# Designing a minibinder against Pneumocystis SUS1

A single tryptophan lies among the helices of SUS1, a transcription and mRNA export factor from Pneumocystis. It belongs to a long, largely hydrophobic surface, which a 71-residue minibinder covers with two helices and the loop between them.

The target sequence is: MSVPGETIVNLRAQVNQKLVESGAYERISSHLAKRLHECGWYSDMKDHTLFKVRHQEKPNFEALVKEIEPKGLATVPEDLKTEVLGMIRKFLEEVVTVDDVDNC

The starting binder is: NKKERMRRIERLEELHAYYAFLGLFALILKKVFNEVIPSDDVEKKAQKIYNKHKKQFNETIEEIAELKAQQ

A model of the two together, with the target as the first chain:
Amino acid sequence: MSVPGETIVNLRAQVNQKLVESGAYERISSHLAKRLHECGWYSDMKDHTLFKVRHQEKPNFEALVKEIEPKGLATVPEDLKTEVLGMIRKFLEEVVTVDDVDNC
Amino acid sequence: NKKERMRRIERLEELHAYYAFLGLFALILKKVFNEVIPSDDVEKKAQKIYNKHKKQFNETIEEIAELKAQQ
């Protein structure tokens, strides 16, 4: 017998904890960074951001991030985004499979 | 030392771009993870990283302003 509400809450808390503690967050973020560097996204974003920095009247971190965010989000390759989402889903399946074997 | 000051200013501008880029990357990661599963732990980590780079950026603001004033 399963307790759907409490089981879902426990799984969410367990996934959240393992995402950070297992190093999955860092592993997945490093993969995304590597792939974005390989496809030229990093180089293009670096040039774009440096141009914005040199044309700011007053340096402002939040304003600069907001200025570069639209290009940054729009230029992430869709296949890379799909790949990273798949990595996160695979991690979730591993956590659920290991911890939520049918014991009922 | 005017030449050296200009080189330092250029390096600080590159650091500004780098820190802003890292801030953006933290926000991108947060959005990507939230599409699969909302996570308070990921949100806190992303915000911490974002604030770290904001602090690093702000520290270089003071130095670059000081260097430019020495011209």

The structures and effects on binding described here are computed, so they are plausible estimates and have not been measured. Each variant makes one mutation in the parent sequence, meaning the best binder so far.

Variant 1. Leu29 to Tyr sharply reduces predicted binding. Leucine, in the binder's first helix, rests against target Ser29 and Leu32. Tyrosine keeps both and adds target Tyr25, but binder Glu13 and Glu14 lose their contacts with target Leu50, Val53 and Arg54. The larger ring may shift how the whole helix sits.

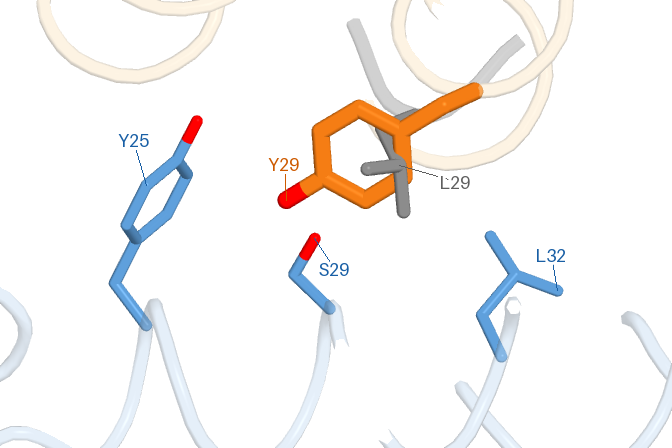
Leu29 to Tyr, with the old side chain in gray, the new one in orange, and target Tyr25, Ser29 and Leu32 in blue. Only one of the repeated predictions is pictured each time, with dashes for its possible hydrogen bonds; only those that persist from model to model count as bonds in the text.

Variant 2. With Ala17 to Ile, predicted affinity decreases greatly. Both side chains meet target Thr49 and Leu50 from the first helix. Contacts form elsewhere, including a salt bridge to target Lys46, while others with target Leu50, Val53 and Pro59 disappear. The helices probably approach too closely here for a branched side chain.

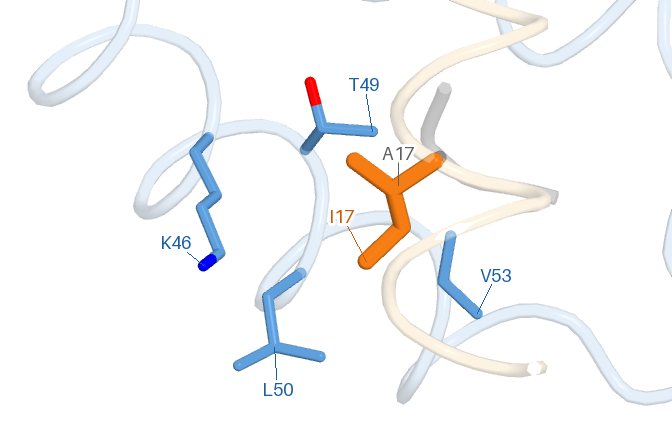
Ala17 to Ile, beside target Lys46, Thr49, Leu50 and Val53.

Variant 3. Ser39 to His is computed to be strongly unfavorable. The serine sits in the binder's loop and hydrogen bonds to target Asn16. Histidine cannot be placed reliably, so loss of that bond is only a possible explanation.

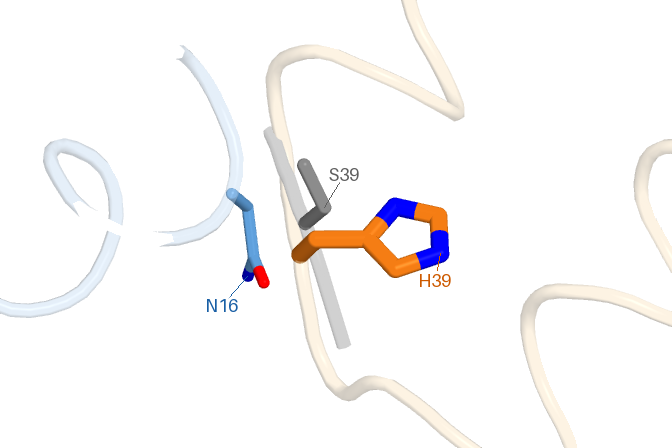
Ser39 to His, near target Asn16.

Variant 4. The Ala20 to Phe variant is predicted to bind more weakly. Alanine, on the first helix, touches target Leu64, whereas phenylalanine also reaches Thr49, Val53, Phe61, Val65 and Ile68. However, binder Glu13 and Glu14 lose their packing on target Val53 and Leu50, suggesting that the ring makes room for itself at its neighbors' expense.

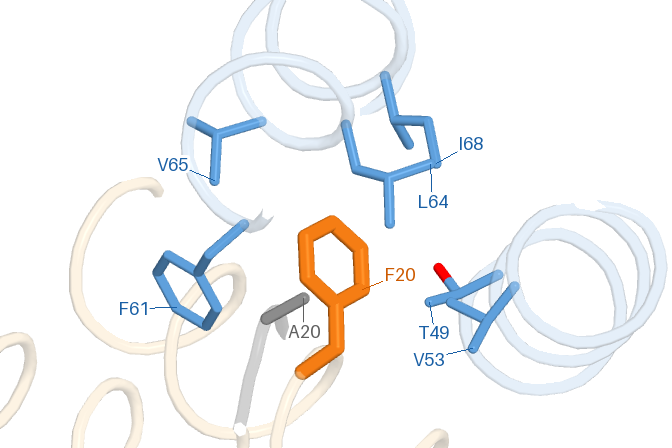
Ala20 to Phe, among target Thr49, Val53, Phe61, Leu64, Val65 and Ile68.

Variant 5. Val32 to Phe improves predicted binding. Near the end of the first helix, valine contacts target Leu85. Phenylalanine instead reaches target Leu32, Val76, Lys81 and Val84, while binder Val36 takes over the Leu85 contact. The ring seems to fill a hydrophobic hollow, outweighing a few contacts lost elsewhere. Phe32 joins the parent sequence.

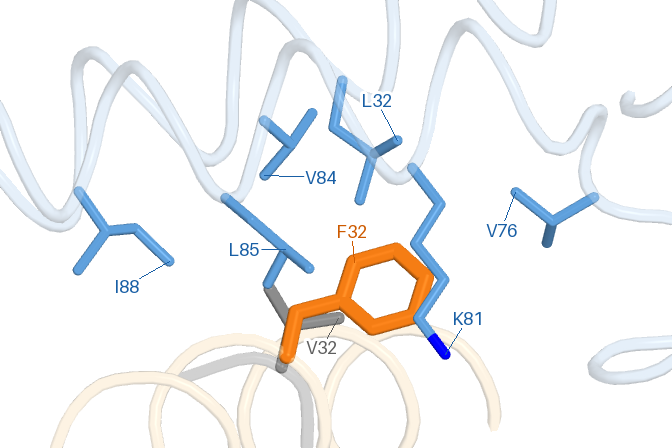
Val32 to Phe, with target Leu32, Val76, Lys81, Val84 and Leu85.

Variant 6. Predicted affinity decreases with Ala46 to Trp. This second-helix alanine only grazes target Tyr25, and tryptophan does no more than brush target Ser29. The first helix gains some contacts but loses others, including the salt bridge from binder Glu13 to target Arg54. The added bulk apparently disturbs the fit without finding a pocket.

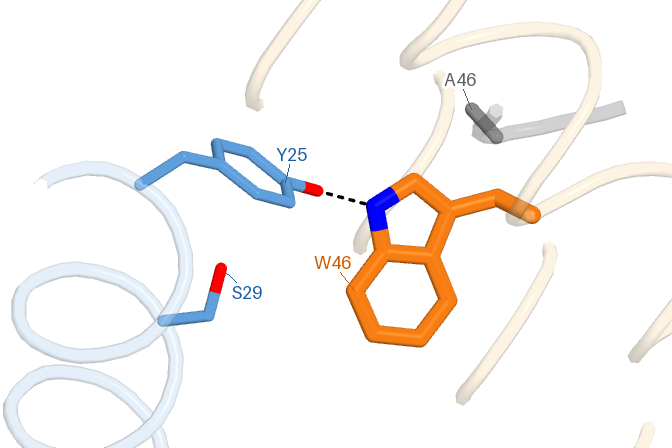
Ala46 to Trp, near target Tyr25 and Ser29.

Variant 7. Glu10 to Trp leaves predicted binding essentially unchanged. Glutamate, early in the first helix, hardly reaches target Arg54, while tryptophan lies against it. Aromatic rings often pair well with arginine, but at this edge of the interface the pairing seems to add little. The parent sequence keeps Glu10.

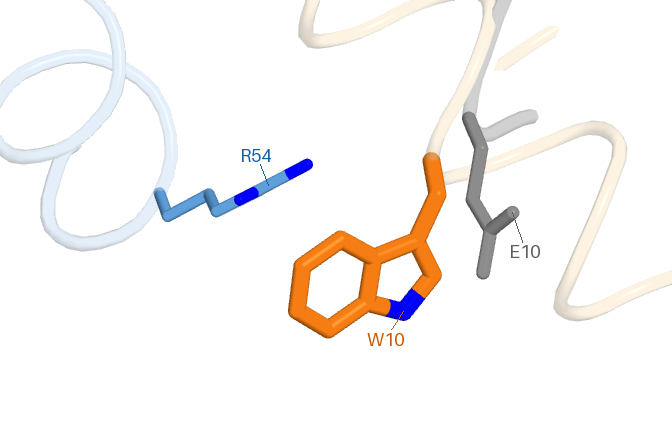
Glu10 to Trp, next to target Arg54.

Variant 8. With Phe57 to Arg, the design is predicted to bind far more weakly. Phenylalanine extends from the second helix onto target Pro59, Asn60 and Phe61. The arginine's position is uncertain, but a flexible, charged group is probably a poor substitute for a ring on this mostly nonpolar patch.

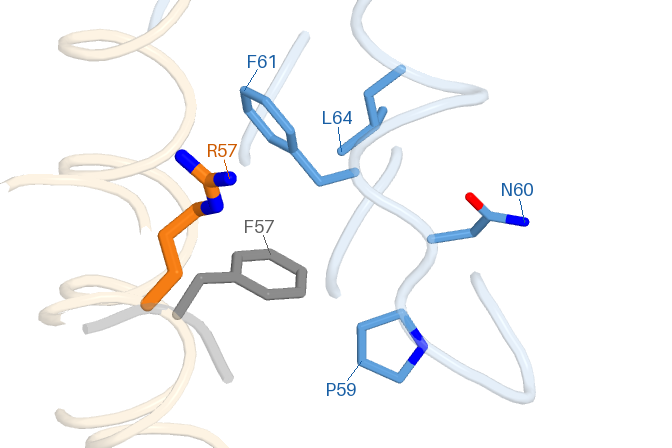
Phe57 to Arg, with target Pro59, Asn60, Phe61 and Leu64.

Variant 9. Phe33 to Asn greatly reduces predicted binding. Late in the first helix, phenylalanine nestles among target Leu19, Tyr25, Ile28 and Ile88. Asparagine only skims Leu19 and Ile88, and binder Asp41 loses contact with target Asn16. A short, polar side chain likely leaves this hydrophobic pocket unfilled.

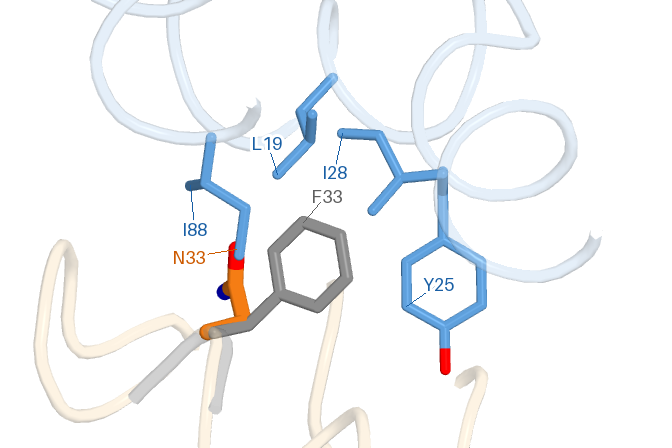
Phe33 to Asn, among target Leu19, Tyr25, Ile28 and Ile88.

Variant 10. Glu10 to Asp is computed to be about neutral. Aspartate forms a salt bridge with target Arg54, which glutamate scarcely touches. Exposed charge pairs compete with water, which may explain the lack of benefit. Glu10 again stays.

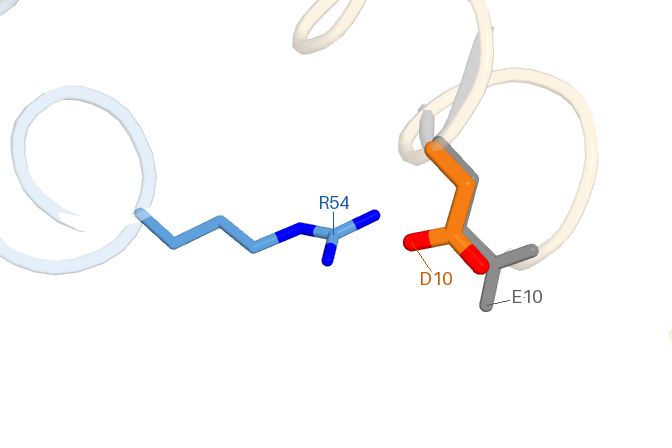
Glu10 to Asp, beside target Arg54.

Variant 11. With Phe21 to Val, predicted affinity increases. Either residue contacts target Trp41, Tyr42 and Met45 from the middle of the first helix. Elsewhere, binder Leu24 now reaches target Trp41, binder Phe57 regains target Leu64, and binder Asp41 makes a backbone hydrogen bond to target Asn16. The smaller residue may let the binder settle more comfortably. Val21 is carried forward alongside Phe32.

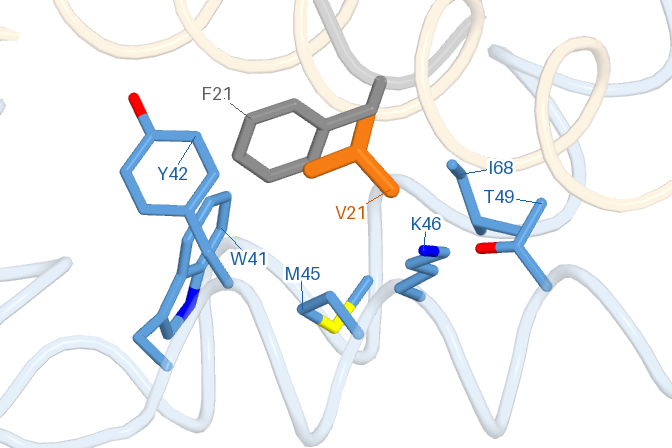
Phe21 to Val, facing target Trp41, Tyr42, Met45 and their neighbors.

Variant 12. Lys54 to Ile is computed to be unfavorable. In the parent sequence, this second-helix lysine lies along target Phe61 and forms a salt bridge with target Glu62. Isoleucine keeps only Phe61. Binder Tyr50 gains a hydrogen bond to that glutamate, but this apparently cannot replace the charge pair.

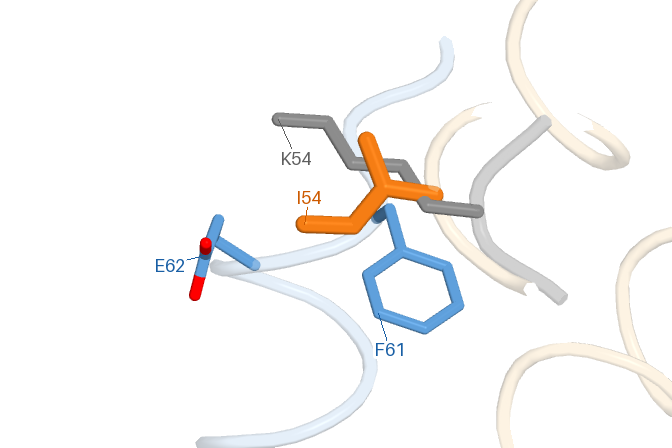
Lys54 to Ile, beside target Phe61 and Glu62.

Variant 13. Predicted binding is much reduced by Ala20 to Arg. Arginine reaches beyond target Leu64 to Thr49, Val53 and Phe61, while binder Glu13 loses target Val53 and binder His53 loses target Phe61. As with phenylalanine here, crowding is a likely cause, perhaps compounded by a charge in nonpolar surroundings.

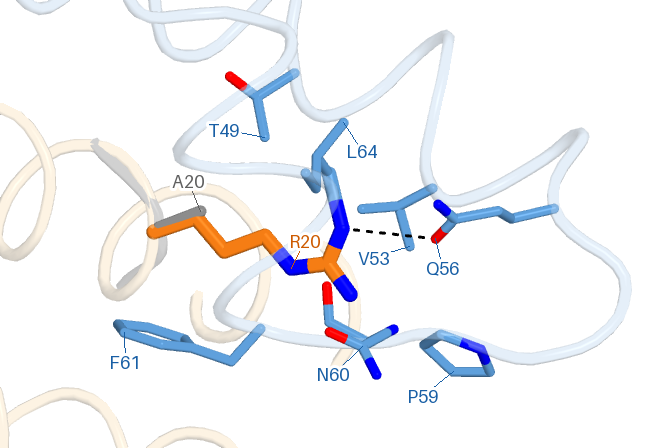
Ala20 to Arg, with target residues including Thr49, Val53, Phe61 and Leu64.

Variant 14. After Ile37 to Glu, predicted affinity is about the same. The loop isoleucine touches target Leu11, Val15 and Leu92, whereas glutamate forms a salt bridge with target Arg12. The exchange of hydrophobic packing for charge pairing seems roughly even, and the parent sequence retains Ile37.

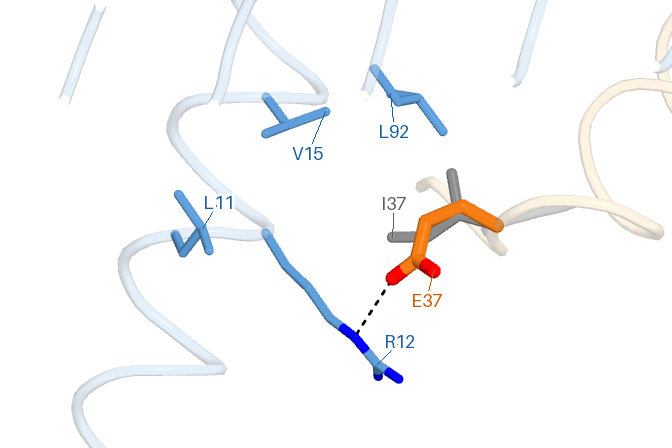
Ile37 to Glu, near target Leu11, Arg12, Val15 and Leu92.

Variant 15. Phe57 to Thr causes a large decrease in predicted affinity. The ring spans target Pro59, Asn60, Phe61 and Leu64, but threonine reaches only Phe61. Together with the arginine result, this suggests that the patch needs a broad hydrophobic partner.

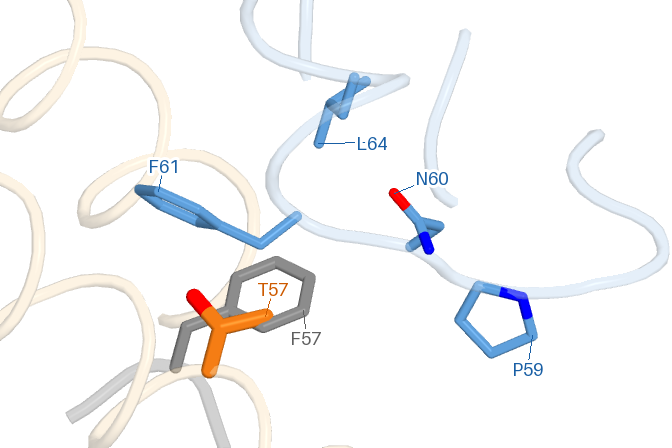
Phe57 to Thr, with target Pro59, Asn60, Phe61 and Leu64.

Variant 16. The Phe33 to Leu variant is predicted to bind more weakly. Leucine holds on to target Tyr25 and Ile88 but gives up Leu19 and Ile28. Hydrophobic character alone appears insufficient, with the ring's size and shape probably needed to span the pocket.

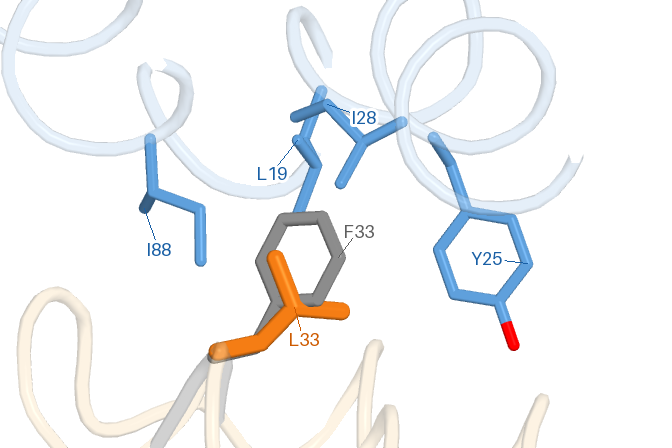
Phe33 to Leu, among target Leu19, Tyr25, Ile28 and Ile88.

Variant 17. With His16 to Ala, the design is predicted to bind more tightly. Histidine leans from the first helix onto target Val53, while alanine has no consistent target contact. Nearby, binder Glu13 gains packing against target Arg54. Removing the ring may ease crowding, though the contacts do not fully explain the gain. Ala16 enters the parent sequence.

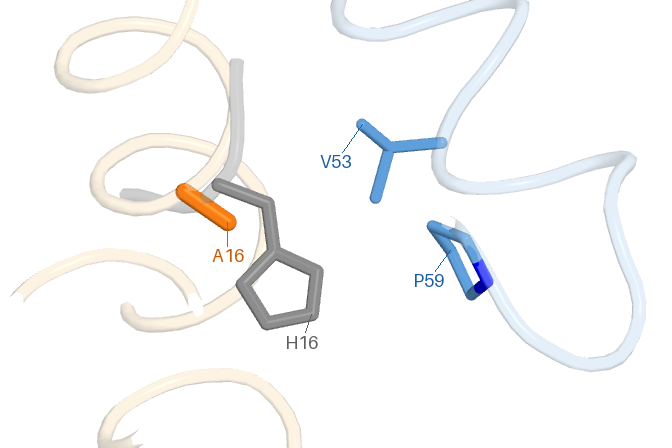
His16 to Ala, near target Val53 and Pro59.

Variant 18. Predicted binding is largely unchanged by Lys31 to Asn. This first-helix lysine rests on target Leu73, while asparagine just brushes target Glu69, and binder Leu29 regains target Leu32. The lysine's contact appears dispensable, but the mutation is not carried forward.

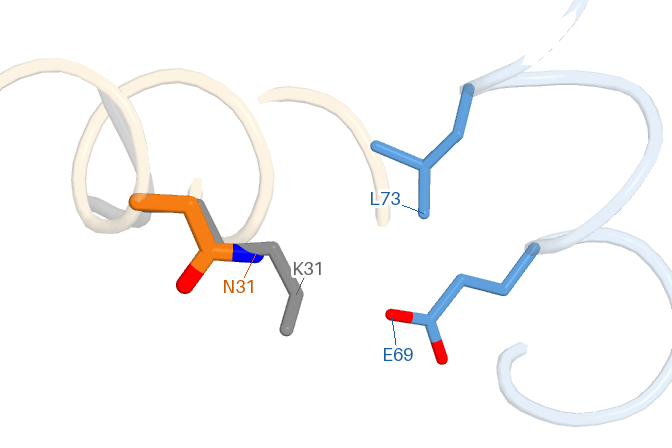
Lys31 to Asn, beside target Glu69 and Leu73.

Variant 19. Leu29 to Ile is computed to be roughly neutral. Leucine now touches target Tyr25 and Ser29, and isoleucine keeps only Ser29. The position seems to accept an aliphatic residue of equal size, in contrast to the bulkier tyrosine. Leu29 stays.

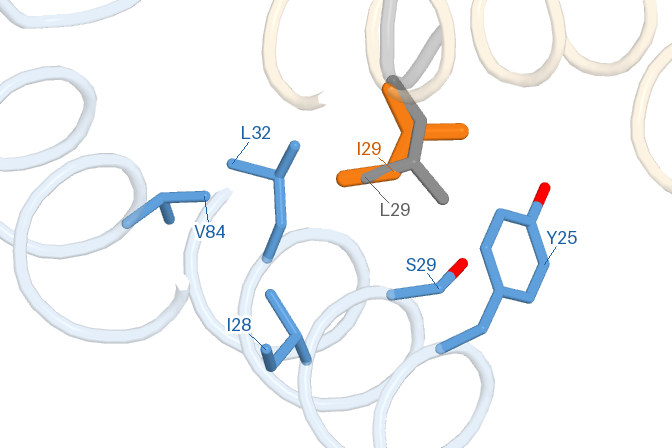
Leu29 to Ile, with target Tyr25, Ile28, Ser29, Leu32 and Val84.

The best design overall is variant 17, which combines Val32 to Phe, Phe21 to Val and His16 to Ala. It is predicted to bind far more tightly than the starting binder, and its interface is modelled with confidence.

Its sequence is: NKKERMRRIERLEELAAYYAVLGLFALILKKFFNEVIPSDDVEKKAQKIYNKHKKQFNETIEEIAELKAQQ

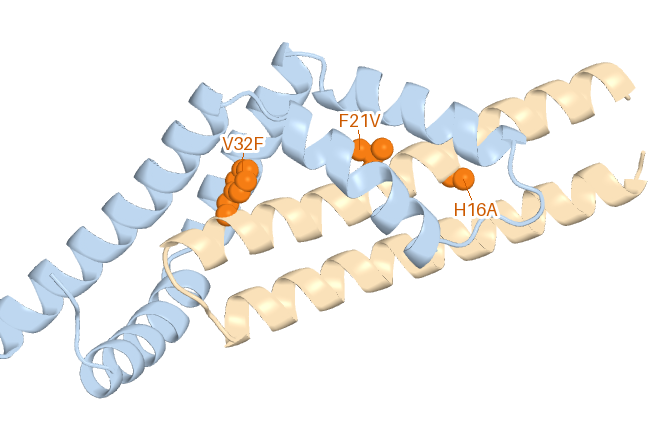
The final complex, with the target in pale blue, the binder in pale orange and the side chains that differ from the start as orange spheres.

Against SUS1, the predictions favor aromatic rings at three binder positions. Phe32 fills the hollow around target Val76 and Val84, Phe33 spans the pocket between target Leu19 and Ile88, and Phe57 covers target Pro59 to Phe61. Earlier in the first helix they favor small side chains: alanine at binder positions 16, 17 and 20, and valine at 21, opposite target Trp41. Position 29 suits leucine or isoleucine.

Among polar contacts, the predictions favor keeping binder Ser39 with target Asn16 and binder Lys54 with target Glu62, while binder positions 10, 31 and 37 tolerate the substitutions tried. They disfavor added bulk at binder positions 17, 20, 29 and 46, and smaller or polar replacements at 33 and 57. Extra contacts seem to help predicted binding only where the target has room for the side chain that makes them.